Interviewer: A lysine on one of the target's helices sits against the antibody's CDR-H3 loop. The target is a bacterial YCII-related domain-containing protein, and the binder is an Fv.

Target: MFIIDLKYIVPLEQLDEHMAAHVKYLDKYYKADVFIMSGRKVPRTGGIILAQADSKEILEKIIADDPFHQHKLAKFTITEFIASQSHPDLKGLIR

Starting Fv: VH: QVQLVQSGAEVKKPGSSVKVSCKASGYNITDDFIHWVRQAPGQGLEWIGWILLEHGLTEYNEKFKGKATITADESTNTAYMELSSLRSEDTAVYYCARGDWETWLDYWGQGTLVTVSS VL: DIQMTQSPSTLSASVGDRVTITCRSSQSYPSSNGYNNLEWYQQKPGKAPKLLIYKVSNLQSGVPARFSGSGSGTEFTLTISSLQPDDFATYYCFQASRRGRTFGQGTKVEVK

How should we read the interface?

Designer: That lysine is K31. Target residues have no prefix, H: and L: mark the heavy and light chains, and numbering is sequential along each chain. All structures and outcomes here are computed, not measured. Each mutant is compared with the template, the best design so far.

Interviewer: Take H:W50V, H:H55Y, H:E102Y and L:N37W. H:W50 rests on A32, H:H55 hydrogen-bonds to Y29 and D65, H:E102 grazes K31, and L:N37 has no steady partner. Gain, loss or no change?

Designer: A large predicted loss. No reliable complex emerges, so no single change can be blamed.

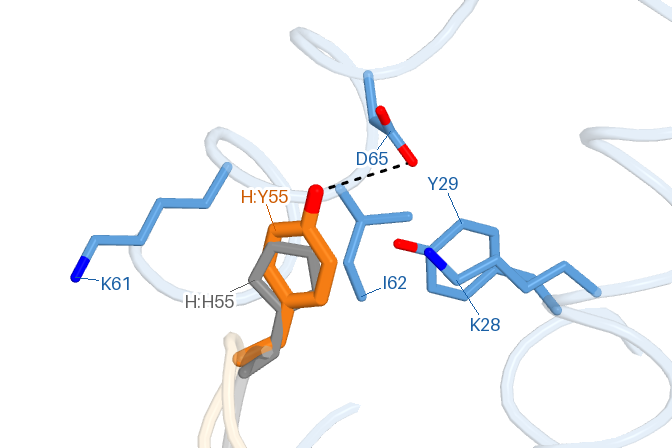
H:H55Y near K28, Y29, K61, I62 and D65, with old side chains gray, new ones orange and target residues blue. Here and below, any dashes link polar atoms that lie close in one sampled model; the description keeps to bonds found in a majority of the models.

Interviewer: H:W50E, H:D100E and H:T103D alter the tryptophan on A32 and residues making backbone hydrogen bonds with K31. Do they leave binding intact?

Designer: No, predicted binding suffers badly, and the pose is uncertain. Acids may seem suited to a lysine, but burying them is probably costly.

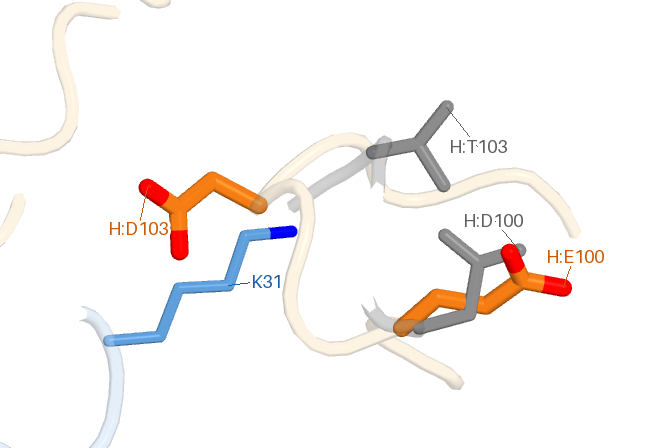
H:T103D and H:D100E superimposed beside K31.

Interviewer: H:L52 lies against K28, while L:R98 pairs with D33 and bonds to the backbone of F35 and L93. With H:L52E, H:D100E and L:R98K, would binding get stronger?

Designer: No, it is predicted to weaken greatly, again without a trustworthy pose. Lysine keeps arginine's charge but offers fewer hydrogen bonds, which may contribute.

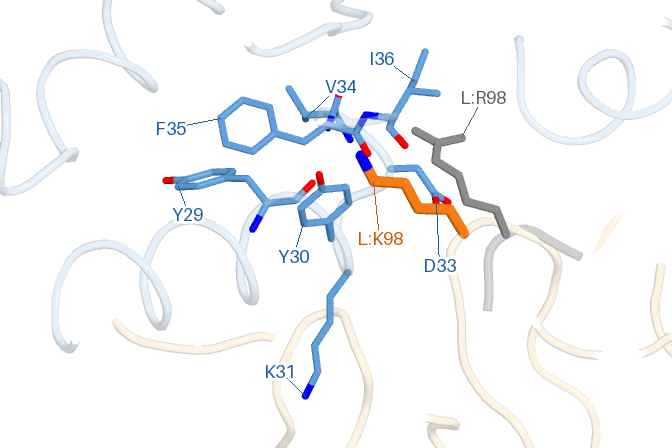
L:R98K superimposed near Y30, D33 and F35.

Interviewer: Would H:F33S, H:L52F and H:L57M help or hurt? H:F33 covers K28, K31 and A32, H:L52 meets K28, and H:L57 brushes A32, V34, I58 and I62.

Designer: Hurt, severely, in the model, which finds no dependable arrangement. Losing the H:F33 ring is one plausible cause.

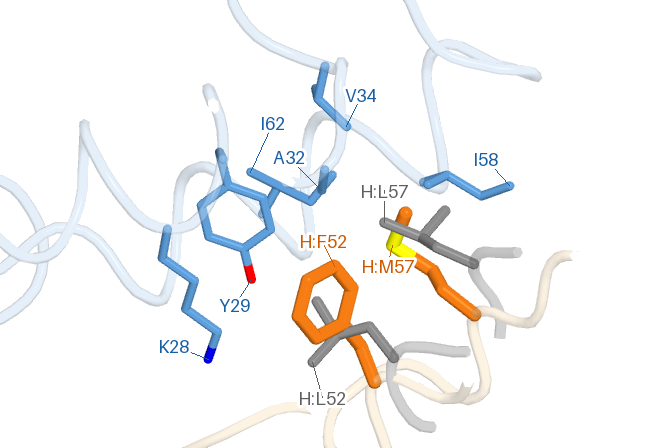
H:L52F and H:L57M near K28, Y29, A32 and I58.

Interviewer: Consider H:H55V, H:D100G, H:W101F and L:N33R. Besides its hydrogen bonds, H:H55 touches Y29, K61 and I62. H:D100 and H:W101 make backbone bonds with K31, H:W101 leans on K24, and L:N33 is free. Does the modelled complex tighten or loosen?

Designer: It tightens, and this mutant becomes the template. H:V55 keeps the packing without the hydrogen bonds, H:G100 keeps its backbone bond, and H:F101 makes only light contact. L:R33 reaches V23 and forms a salt bridge with D27, while H:L52 gains Y29 and H:L57 settles on I58. The new charge pair and nonpolar packing may both help.

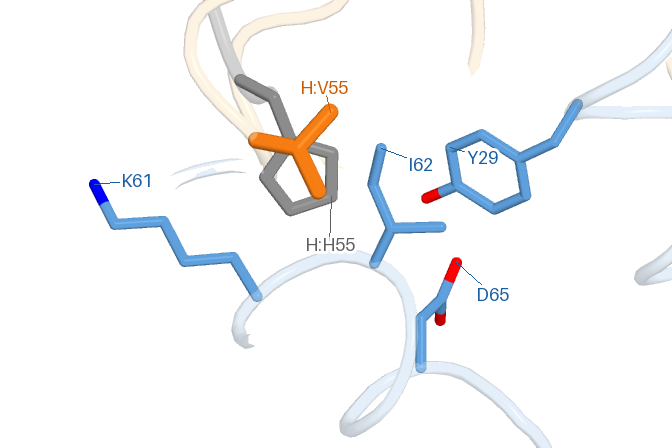
H:H55V beside Y29, K61, I62 and D65.

Interviewer: What about H:L52A, L:S32T, L:R33P and L:R98Q? The old residues touch, in order, K28 and Y29; Y30; V23 and D27; and D33 and L93. Gain or loss?

Designer: A predicted loss. L:T32 still meets Y30, but H:A52 and L:P33 lose hold of the target, and L:Q98 lacks the bond to L93's backbone. New CDR-H3 contacts with V23 and D27 apparently cannot compensate.

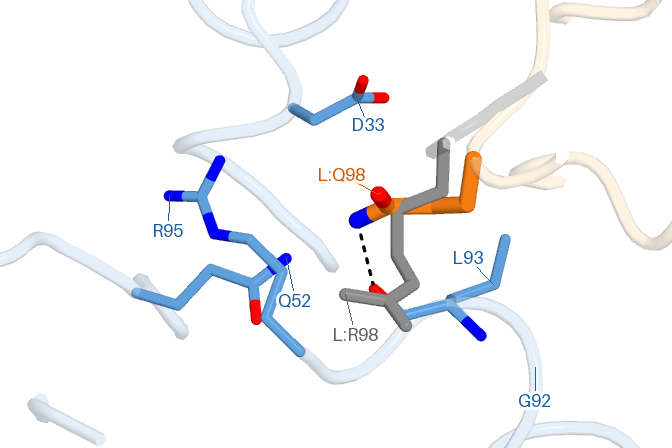
L:R98Q superimposed near D33, G92, L93 and R95.

Interviewer: H:F33 sits on K31 and A32, and H:F101 skims K24 and K31. Does binding survive H:F33I with H:F101I?

Designer: It is heavily impaired in the prediction. H:I33 has no steady contact, and H:I101 only grazes K31. Greasiness alone seems insufficient, and a flat ring may fit better than a branched chain.

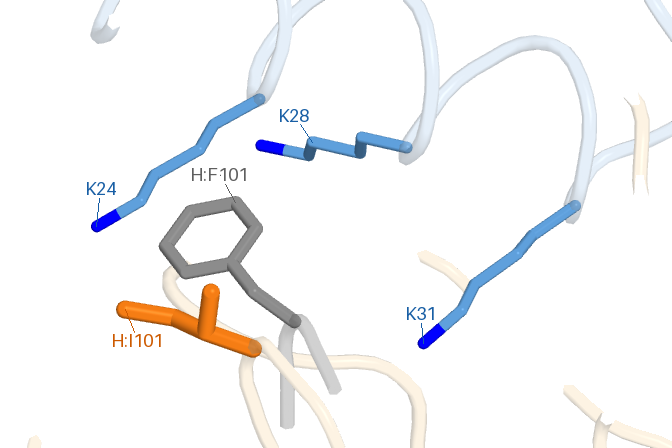
H:F101I near K24, K28 and K31.

Interviewer: H:E54 forms a salt bridge with K28 but lies near the like-charged D65. L:S31 has no steady partner. Would H:E54K with L:S31D strengthen binding?

Designer: Yes, it is predicted to, and both changes enter the template. H:K54 pairs with D65, while L:D31 stays unengaged. Turning repulsion into attraction is the likeliest reason, though contacts also shift: H:F101 gains packing on D27 as L:R33 loses it.

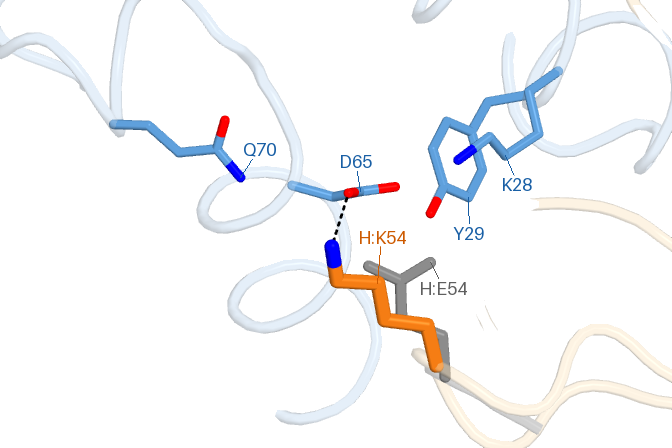
H:E54K among K28, Y29, D65 and Q70.

Interviewer: H:V55 nestles against Y29, K61 and I62, and L:R98 against L93. Would H:V55D and L:R98Y help or hurt?

Designer: Hurt, by the prediction. L:Y98 still meets L93. H:D55 hydrogen-bonds to Y29 but loses K61, and H:L57 leaves I58. An acid probably suits this largely nonpolar spot near D65 poorly.

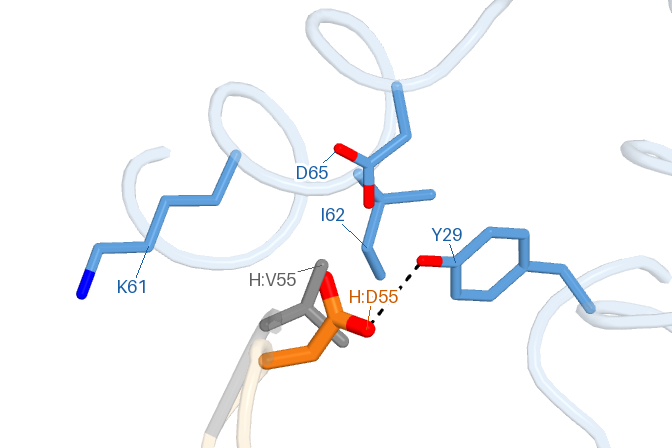
H:V55D beside Y29, K61, I62 and D65.

Interviewer: H:G100 and H:T103 both make backbone bonds with K31. Do H:G100P and H:T103I tighten or loosen the modelled complex?

Designer: They loosen it, and both bonds disappear. Proline restricts the backbone and isoleucine adds bulk, so either might distort the loop around K31.

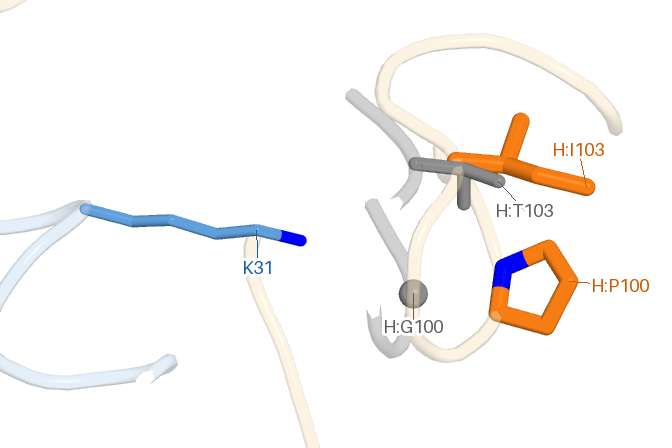
H:G100P and H:T103I around K31.

Interviewer: H:F33K replaces the ring over K28, K31 and A32, and L:S32R replaces a serine on Y30. Gain or loss?

Designer: A large predicted loss, despite a bond from H:K33 to K31's backbone and a salt bridge from L:R32 to D27. Packing on K28 and K31 goes, and a positive charge between those lysines is probably unwelcome.

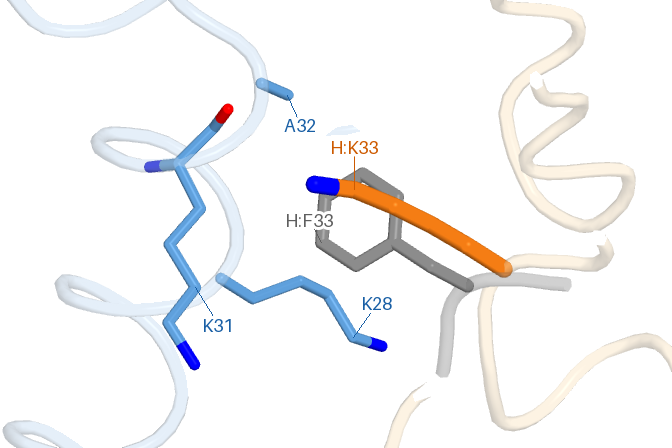
H:F33K near K28, K31 and A32.

Interviewer: H:L57 rests on I58, and H:F101 on K24 and D27. Do H:L57Q and H:F101Y leave binding intact?

Designer: No, predicted binding falls. H:Q57 trades I58 for V34 and hydrogen bonds with the target's D54, H:Y101 bonds to D27, and H:D31 loses its backbone bond with K28. The added polar contacts may not repay the lost packing.

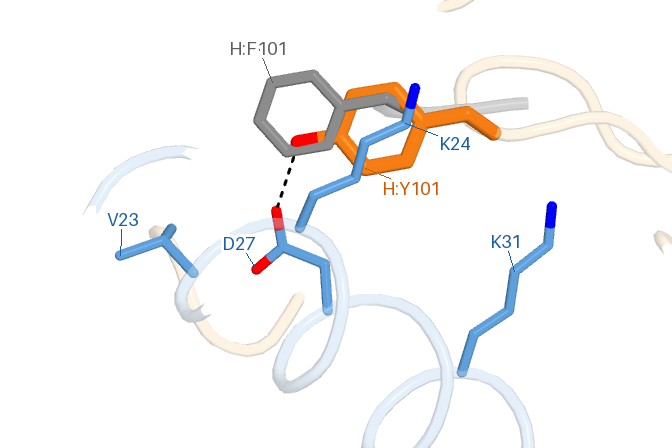
H:F101Y near V23, K24, D27 and K31.

Interviewer: H:D31 and H:G100 make backbone bonds with K28 and K31 respectively. H:F33 spans K28, K31 and A32, and H:L52 touches K28 and Y29. With H:D31W, H:F33D, H:L52M and H:G100D, is binding stronger?

Designer: No, the model makes it weaker. Both backbone bonds persist, H:M52 also reaches A32, and H:D33 pairs with K31. That salt bridge seemingly cannot replace the ring's broad coverage, although packing on I58 and D27 is lost too.

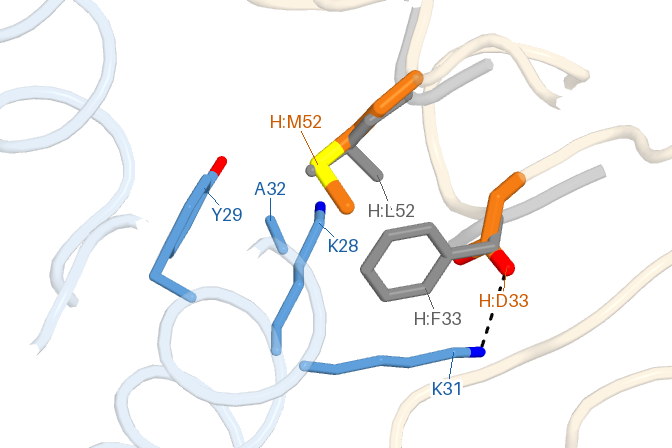
H:L52M and H:F33D near K28, Y29, K31 and A32.

Interviewer: Would H:V55F and H:W104Y help or hurt? The valine meets Y29, K61 and I62, and the tryptophan flanks K31.

Designer: Predicted binding is hurt greatly. H:F55 extends to D65 and H:Y104 still meets K31, but H:L57, H:F101 and H:T103 lose their contacts with I58, D27 and K31 respectively. A bulky ring at H:55 may displace its neighbors, or tyrosine may support CDR-H3 less well.

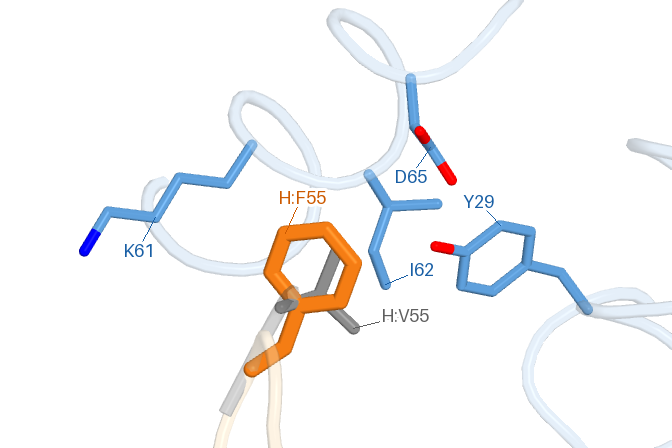
H:V55F beside Y29, K61, I62 and D65.

Interviewer: H:N28 has no steady partner, L:S32 touches Y30, and L:R101 bonds to K31's backbone. Do H:N28S, L:S32N and L:R101K tighten or loosen the modelled complex?

Designer: They tighten it, and all are kept. H:S28 and L:K101 make no steady contact, but L:N32 retains Y30 and hydrogen-bonds to D33 and F35's backbone. L:R33 gains Y30, and L:R98 reaches G92's backbone. The asparagine's amide is the likeliest contributor, though it is not tested alone.

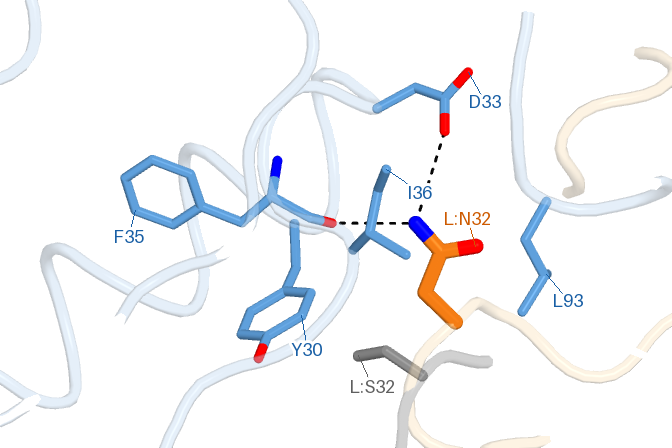
L:S32N superimposed near Y30, D33, F35, I36 and L93.

Interviewer: Which design comes out best overall?

Designer: That one, with a confidently modelled interface and far better predicted binding than the start. It carries H:N28S, H:E54K, H:H55V, H:D100G, H:W101F, L:S31D, L:S32N, L:N33R and L:R101K.

Final Fv: VH: QVQLVQSGAEVKKPGSSVKVSCKASGYSITDDFIHWVRQAPGQGLEWIGWILLKVGLTEYNEKFKGKATITADESTNTAYMELSSLRSEDTAVYYCARGGFETWLDYWGQGTLVTVSS VL: DIQMTQSPSTLSASVGDRVTITCRSSQSYPDNRGYNNLEWYQQKPGKAPKLLIYKVSNLQSGVPARFSGSGSGTEFTLTISSLQPDDFATYYCFQASRRGKTFGQGTKVEVK

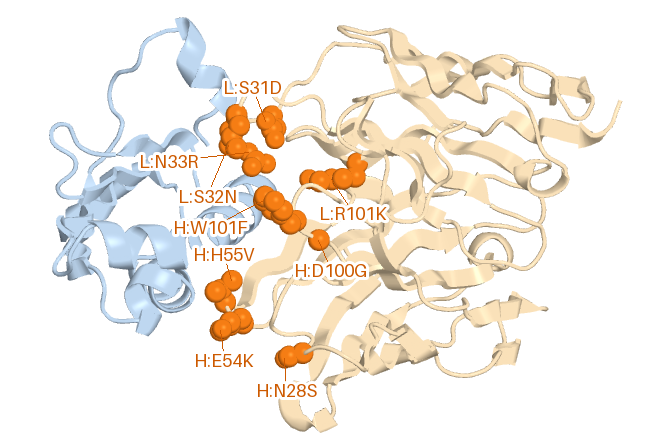
The whole final complex, with the target pale blue, the binder pale orange and side chains that differ from the start as orange spheres.

Interviewer: What does this target want from a binder?

Designer: The changes come in groups, so each preference is an inference. The predictions favor aromatic cover for the helix around K31: H:F33 across K28, K31 and A32, H:W50 on A32, H:W104 on K31, and H:F101 on V23, K24 and D27. H:G100 and H:T103 preserve the backbone bonds with K31. Modest nonpolar side chains at H:52, H:55 and H:57 suit the patch around Y29, I58 and I62.

The target's acids favor positive partners, H:K54 for D65, L:R33 for D27 and L:R98 for D33, with the small amide of L:N32 bonding beside F35. The predictions argue against replacing H:F33, putting an acid or bulky ring at H:55, placing proline at H:100, and giving up packing merely to add a polar contact.